# Editing an antibody Fv against a Toprim domain protein

The target was a Toprim domain-containing protein from Euryarchaeota.

Target sequence: MSIKEDLENALDILNNLKEEEGIIIVEGQKDIESLVKIGIKNKIIAVSKRNIFEVIDSISEKEVIVLTDFDKKGTQLFRRYVTELQSSGKKAITIYYRDLKKYLKRYITQIEQIYPFLKRRDLIEDKSDIIW

Starting Fv, with heavy chain (HC) and light chain (LC) each numbered sequentially: VH: QVQLTESGPGLVAPSQSLSITCTVSGFSLTDYYVHWVRQPPGKGLEWLVVISKKGKTGYNSALKSRLSISKDNSKSQVFLKMNSLQTDDTAMYYCARGRAMRYWGQGTTLTVSS VL: DIELTQSPATLSVTPGDSVSLSCRASQSINTFLHWYQQKSHESPRLLIKYASELESGIPSRFSGSGSGTDFTLSINSVETEDFGMYFCQQNRYLPFTFGGGTKLEIK

A model of the two together, with the target as the first chain:
């Protein structure tokens, strides 16, 4: 699969994410900034350095989108949050992490890198609200 | 609460034009895509057209010459127009919200008959 | 245009049976494939989005799988309220398209 195909697929995933209604959890503040610059309007919270049960207790939303980093540590954190969210009776939405990682992990490892990666390739404004 | 409600003329003669309105509530048309989809009696679903958050459009290839879509964000209305109606345009017409069509109206029936 | 081919056209089953419905795309649509249920005299209802994500409020006996060109909707232990039409739909490429549908009916 070429880098062009990977990027087209990633952009479509991000456009689908923009229509989700749930809260998004990410690791850090720079991840929030990247997603906001991409056009994500959901509430986004950063969870690094926080107790997982305290974080989950603070979430009133029923649907939670988990977007940790793509490296080994981020993958372990993803699995842990998914497990604990489900145990608390919340819907953990996992398809965006899995698909973004599938198409982007060869190029970047962190959610915060998505916006600058796409911007360097002039892909943000051309795709933000075109038909597809 | 998200709602979409279609309204239209019900019965039209062949060669005339269709104008149907989708009135939405519980969300802003500046935030979501809206589609029109039709279903002839006893048949499957046929996608017709989409209008984006910023008003860009995409059309069914076979029907493009006869279709137009527009919207009025301030009135929360999306408009479908179709020219040169024939009897095989008889169908239920739905509007639906989202890139994956999560929310649908109840539909409005169009009958094209002389 | 991307053609979605659903099979079988009709599936006759007894409540309690487990079934799989197929949707095949004429070219790769990645995971941008959605499943809808439509009962008589009702609007379509989104069941599964993006090939595998179950919509809120849809029973867990429904599941979806696939990517690329081959997609499956599975119903584990069919209930009487599940009978009706099932459509797949792609939104990867304009124009968007629906499959022809599979009718799930009581045997």

All structures and binding outcomes described here were computational predictions rather than measurements.

## LC S56E

LC S56E, in CDR-L2, was far inferior by the score and was discarded. Serine had hydrogen-bonded to target E63, whereas the variant yielded no reliable model of the complex. Facing one carboxylate with another probably introduced repulsion.

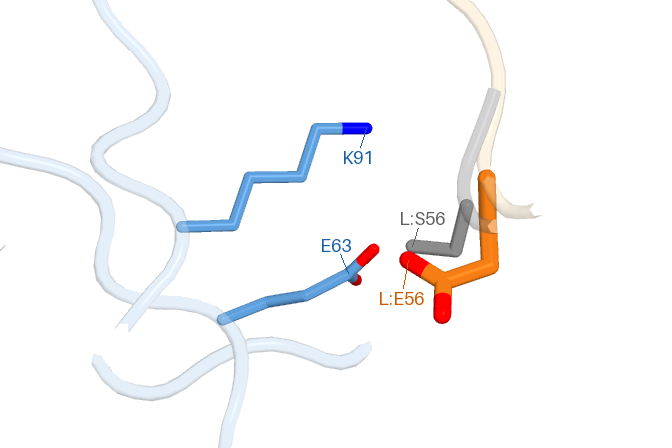
LC S56E near target E63 and K91, with the old side chain gray, the new one orange and target residues blue. Dashes in these pictures mark polar contacts in a single prediction; a bond that most other predictions lack is treated as absent in the text.

## LC L54S

LC L54S proved superior by the score and entered the parent sequence. Both residues at this CDR-L2 position hydrogen-bonded to target K91 through their backbone, so the contacts did not explain the gain.

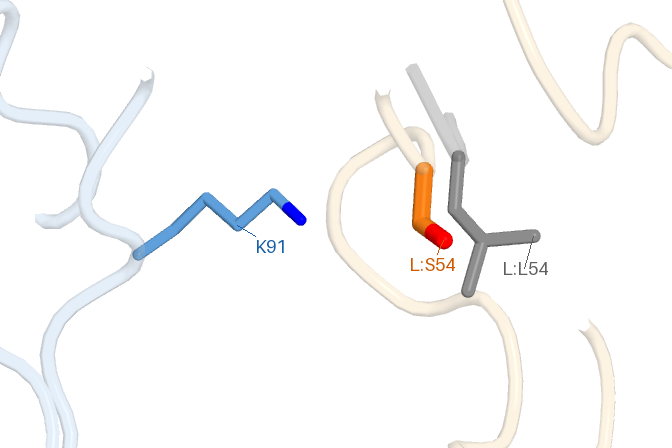
LC L54S beside target K91.

## HC R99V

With HC R99V, in CDR-H3, the design was far inferior by the score, and the parent sequence stood. Arginine had formed a salt bridge with target D12, hydrogen-bonded to N16 and, through its backbone, to E19, and packed against N15, N16, E19 and W132. The variant could not be placed confidently, plausibly because valine lacks both reach and charge.

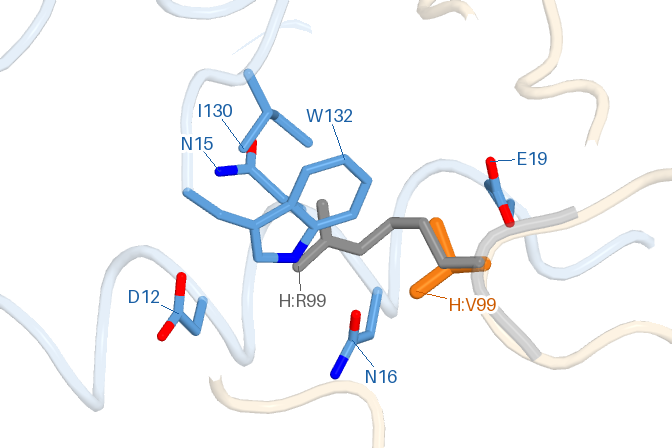
HC R99V laid onto the parent's pose, with target D12, N15, N16, E19 and W132.

## HC R97G

HC R97G was also far inferior by the score and was rejected. The CDR-H3 arginine had paired with target E21, and no dependable pose remained with glycine. Added flexibility at the base of the loop may have mattered as much as the lost salt bridge.

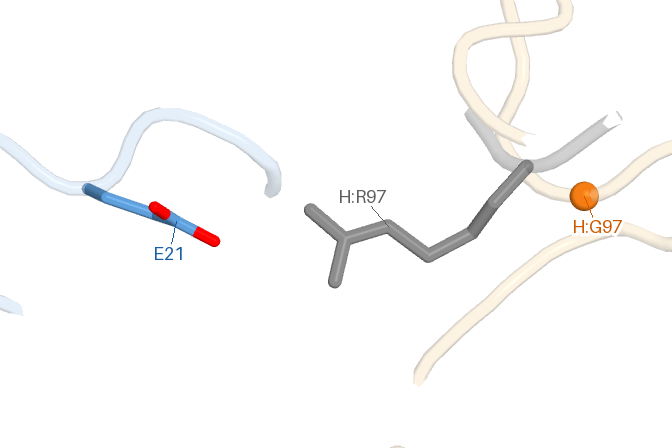
HC R97G beside target E21.

## HC S52R

The score rated HC S52R, in CDR-H2, far inferior, leaving the parent sequence unchanged. Serine's hydrogen bond to target D129 gave way to an uncertain binding mode. Although arginine complements aspartate in charge, it was probably too large for this position.

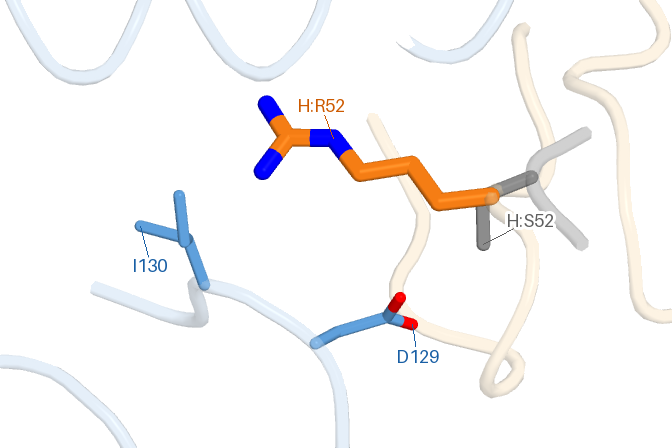
HC S52R near target D129 and I130.

## HC Y32R, Y33H, R99Y and LC T31N

Combining HC Y32R, Y33H and R99Y with LC T31N gave a variant far inferior by the score, which was dropped. In CDR-H1, HC Y32 had packed against target E19, while HC Y33 had bonded to the target I130 backbone and rested against W132. LC T31, in CDR-L1, had hydrogen-bonded to target D99. With these residues and the central arginine replaced, no trustworthy pose emerged, and no single edit could be blamed.

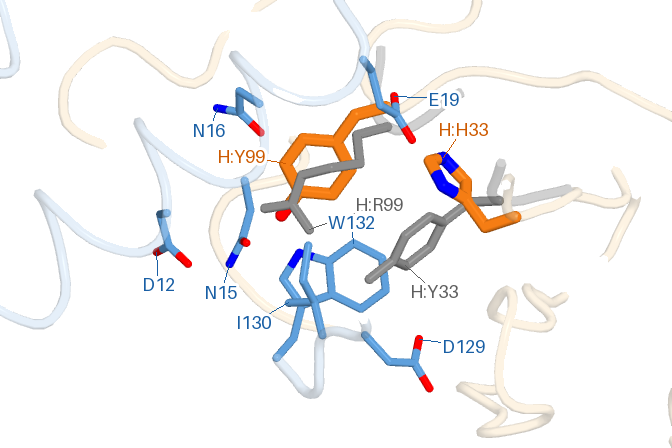
HC R99Y and Y33H laid onto the parent's pose, with target D12, N16, E19, I130 and W132.

## HC R99I

HC R99I was far inferior by the score and was not kept. Like valine, isoleucine left the complex without a reliable model. A slightly larger hydrophobic group apparently could not replace arginine's polar contacts with target D12 and N16.

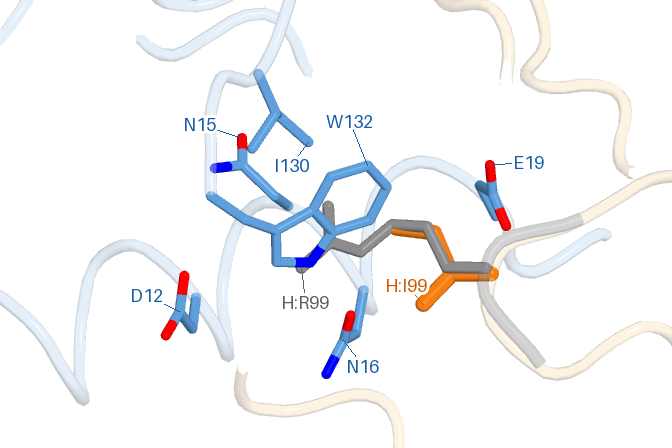
HC R99I laid onto the parent's pose, with target D12, N15, N16, E19 and W132.

## LC E53Q

LC E53Q, in CDR-L2, was superior by the score and was carried forward. Glutamine gave up the salt bridge to target K91 but kept the packing against I93 and I95 and added hydrogen bonds to the A92 and T94 backbone. LC S54 now bonded to target K91 through its side chain instead of its backbone. A neutral amide, able to donate hydrogen bonds, probably suited this partly hydrophobic stretch better than a carboxylate.

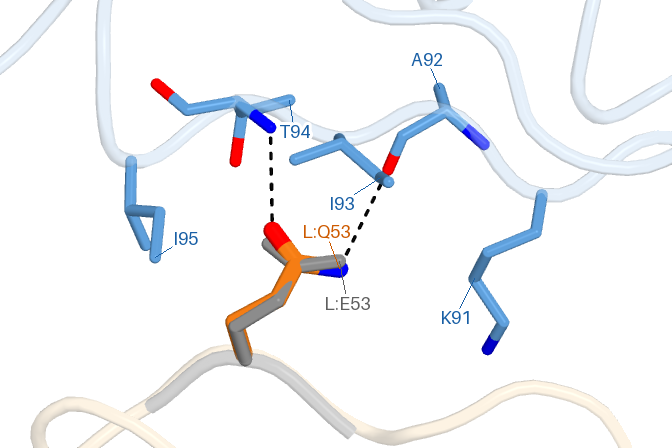
LC E53Q against target K91, A92, I93, T94 and I95.

## LC F32N, N91G and F96A

Together, LC F32N, N91G and F96A were superior by the score and joined the parent sequence. In CDR-L1, LC N32 exchanged phenylalanine's packing against target D12 and I13 for a hydrogen bond to D12. In CDR-L3, LC G91 made a backbone hydrogen bond to target W132 where asparagine had held no stable contact, while LC A96 lost most of the packing there. HC Y33 also gained a backbone bond to target E19, and LC S56 lost its packing against target E63. Smaller side chains may have let the target settle differently, but their contributions were not separated.

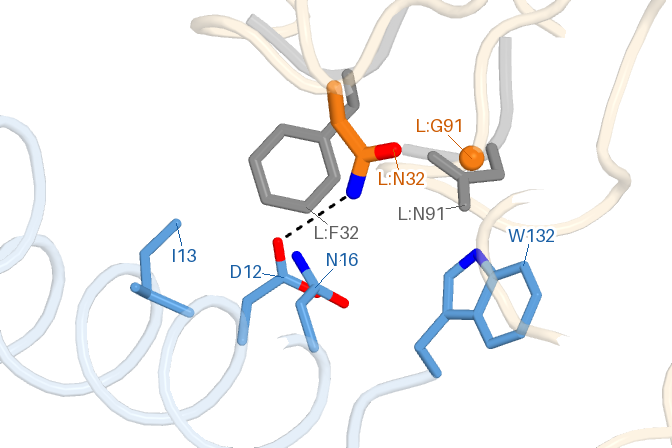
LC F32N and N91G near target D12, I13, N16 and W132.

## LC R92W

By the score, LC R92W was far inferior, and it was set aside. This CDR-L3 edit replaced a hydrogen bond to target N9 with packing against D12. Bonds from HC Y33, LC T31 and LC Q53 to target E19, D99 and A92, respectively, also disappeared, suggesting that the bulky ring shifted the wider interface.

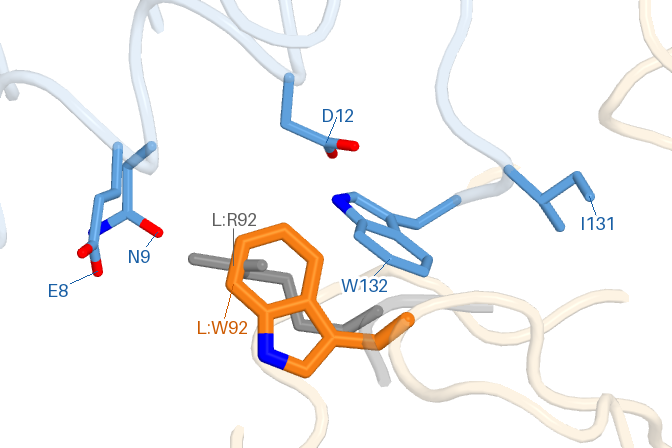
LC R92W near target E8, N9, D12 and W132.

## LC R92I

LC R92I was inferior by the score, though less severely, and the arginine stayed. Isoleucine likewise lay against target D12 without bonding to N9. LC N32 lost its bond to target D12, and LC E55 approached the like-charged target E63. Both substitutions suggested that this acidic, polar end of the target helix preferred a charged hydrogen-bond donor.

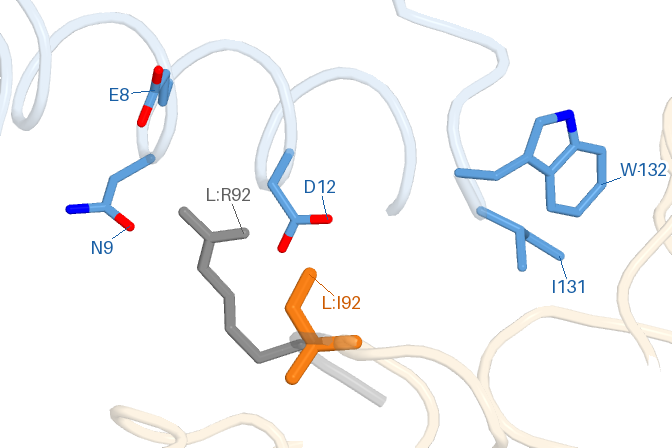
LC R92I near target E8, N9, D12 and W132.

## HC D31N, Y32S, K56R and LC L94G

The variant bearing HC D31N, Y32S, K56R and LC L94G was far inferior by the score and was abandoned. HC D31 had formed a salt bridge with target K41, while HC Y32, HC K56 and LC L94 had packed against target E19, I130 and W132, respectively. No confident placement was obtained, perhaps because charge and packing were removed together.

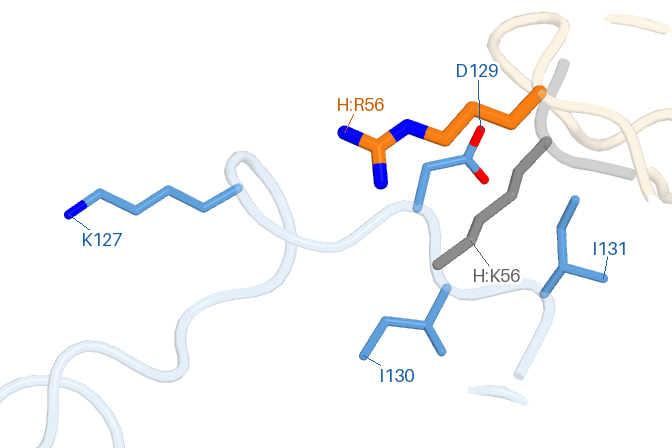
HC K56R near target K127, D129, I130 and I131.

## HC R97K, G98T, A100D and LC K49Y

HC R97K, G98T and A100D with LC K49Y were superior by the score and were adopted. The framework residue LC Y49 replaced a salt bridge to target E20 with a hydrogen bond, and packed against E20 and I95. In CDR-H3, HC T98 packed against target E19, which glycine had only grazed. HC D100 bonded to target N16, although it lay near the like-charged E19 that alanine had scarcely reached.

HC K97 barely reached target E21, so the earlier salt bridge was dispensable in this setting. HC R102 switched from target E21 and E63 to E20, HC Y32 replaced HC Y103 in bonding to target E21, and LC T31 gained a bond to target R98. The added packing and hydrogen bonds may have outweighed the losses, but no edit was tested alone.

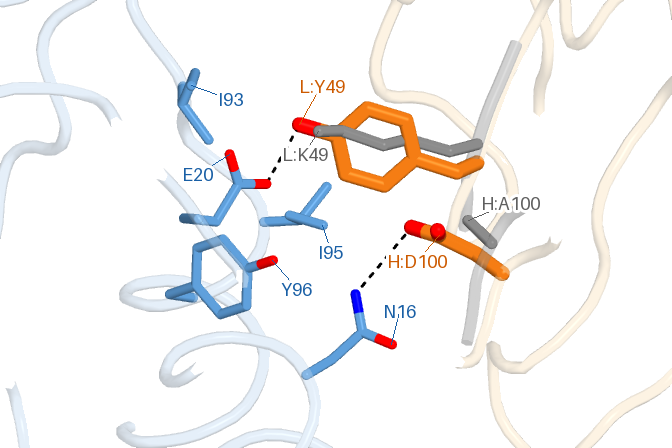
LC K49Y and HC A100D near target N16, E20, I93 and I95.

## HC Y32Q, Y33D, K54E and LC Y49K

Introducing HC Y32Q, Y33D, K54E and LC Y49K made the design far inferior by the score, so the parent sequence was retained. The three tyrosines had contacted target E19, E20, E21, I95 and I130, and HC K54, in CDR-H2, had engaged target D126 and D129. The variant's pose was unresolved, possibly in part because two new carboxylates faced an acidic surface.

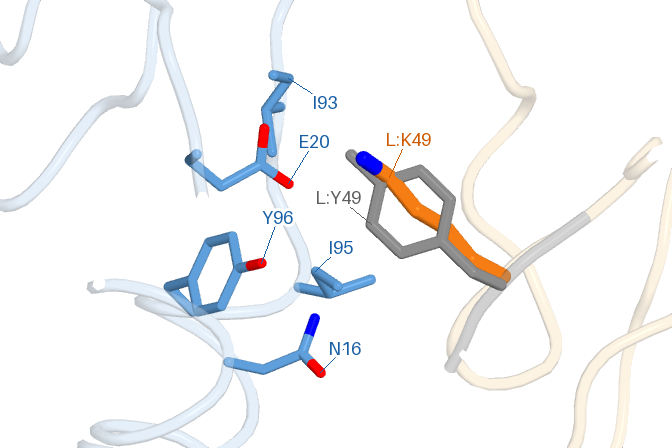
LC Y49K laid onto the parent's pose, with target N16, E20, I93 and I95.

## HC Y33N, R99S and LC S54V, L94Y

HC Y33N and R99S with LC S54V and L94Y were far inferior by the score and went no further. LC S54 had only brushed target K91, but LC L94 had packed against target I131 and W132, and both HC residues had made several contacts. No reliable complex was predicted. Losing HC R99 might have sufficed, judging from its single substitutions.

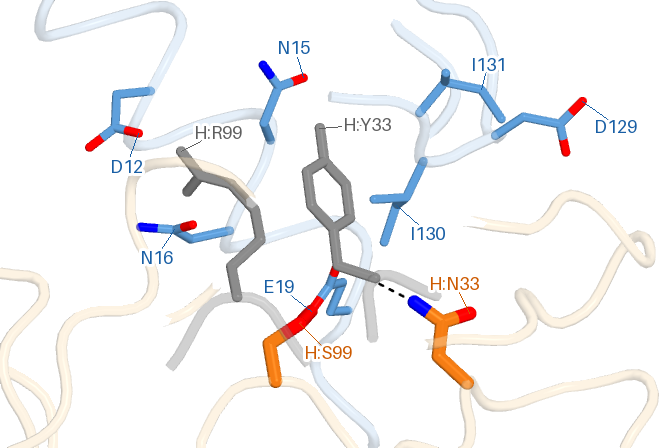
HC R99S and Y33N near target D12, N15, N16, E19 and I130.

## HC Y32K and LC Y50L, S54T, G91P

The score found HC Y32K with LC Y50L, S54T and G91P far inferior, and the edits were declined. HC K32 lost tyrosine's packing against target E19 and its bond to E21. In CDR-L2, LC L50 packed against target N16, I95 and Y96 but lacked tyrosine's bonds to D12 and R98. LC T54 gained a backbone bond to target K91, and LC P91 preserved the one to target W132. Losing the two tyrosines was a plausible but unisolated cause.

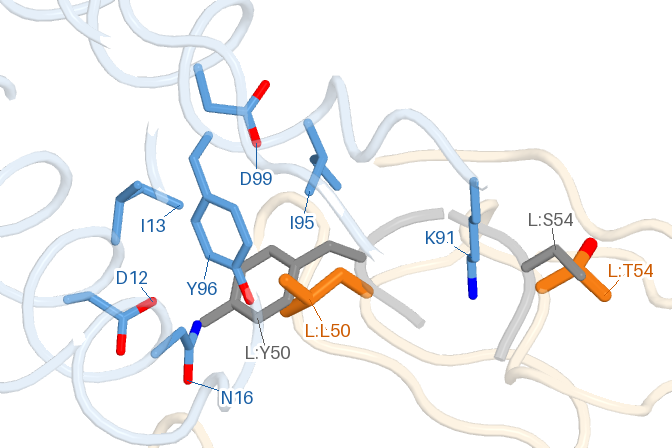
LC Y50L and S54T near target D12, N16, K91, I95 and Y96.

## The resulting design

The best design carried HC R97K, G98T and A100D, and LC F32N, K49Y, E53Q, L54S, N91G and F96A. It was far superior to the starting Fv by the score, with a confidently predicted interface.

Final sequence: VH: QVQLTESGPGLVAPSQSLSITCTVSGFSLTDYYVHWVRQPPGKGLEWLVVISKKGKTGYNSALKSRLSISKDNSKSQVFLKMNSLQTDDTAMYYCAKTRDMRYWGQGTTLTVSS VL: DIELTQSPATLSVTPGDSVSLSCRASQSINTNLHWYQQKSHESPRLLIYYASQSESGIPSRFSGSGSGTDFTLSINSVETEDFGMYFCQQGRYLPATFGGGTKLEIK

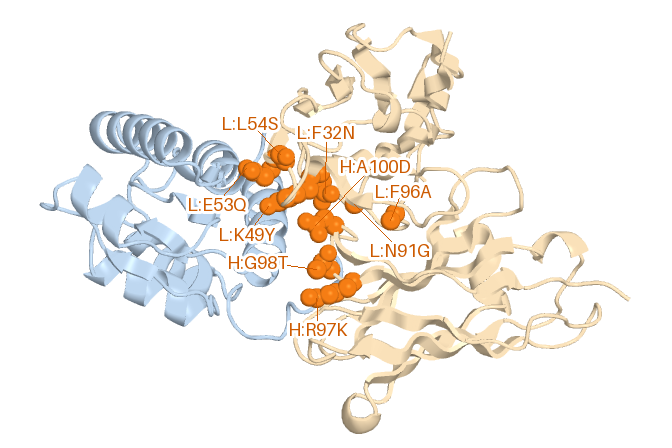
The final complex, with the target pale blue, the binder pale orange and side chains differing from the start as orange spheres.

Along the target helix spanning E8 to E19, the predictions favored long, positively charged side chains, with HC R99 reaching target D12 and LC R92 engaging target E8 and N9. Around target I93 and I95, they favored neutral residues that both pack and hydrogen-bond: LC Q53 and, on less direct evidence, LC Y49 and Y50. Small hydroxyl-bearing residues suited HC 52 and LC 56, opposite target D129 and E63.

The best model also used HC Y32 and Y33 around target E19, HC K54 against target D126, and LC L94 against target I131 and W132, although these positions were changed only in combinations. The predictions argued against hydrophobic replacements for HC R99 or LC R92, glycine at HC 97, a bulky residue at HC 52, and a carboxylate at LC 56 facing target E63.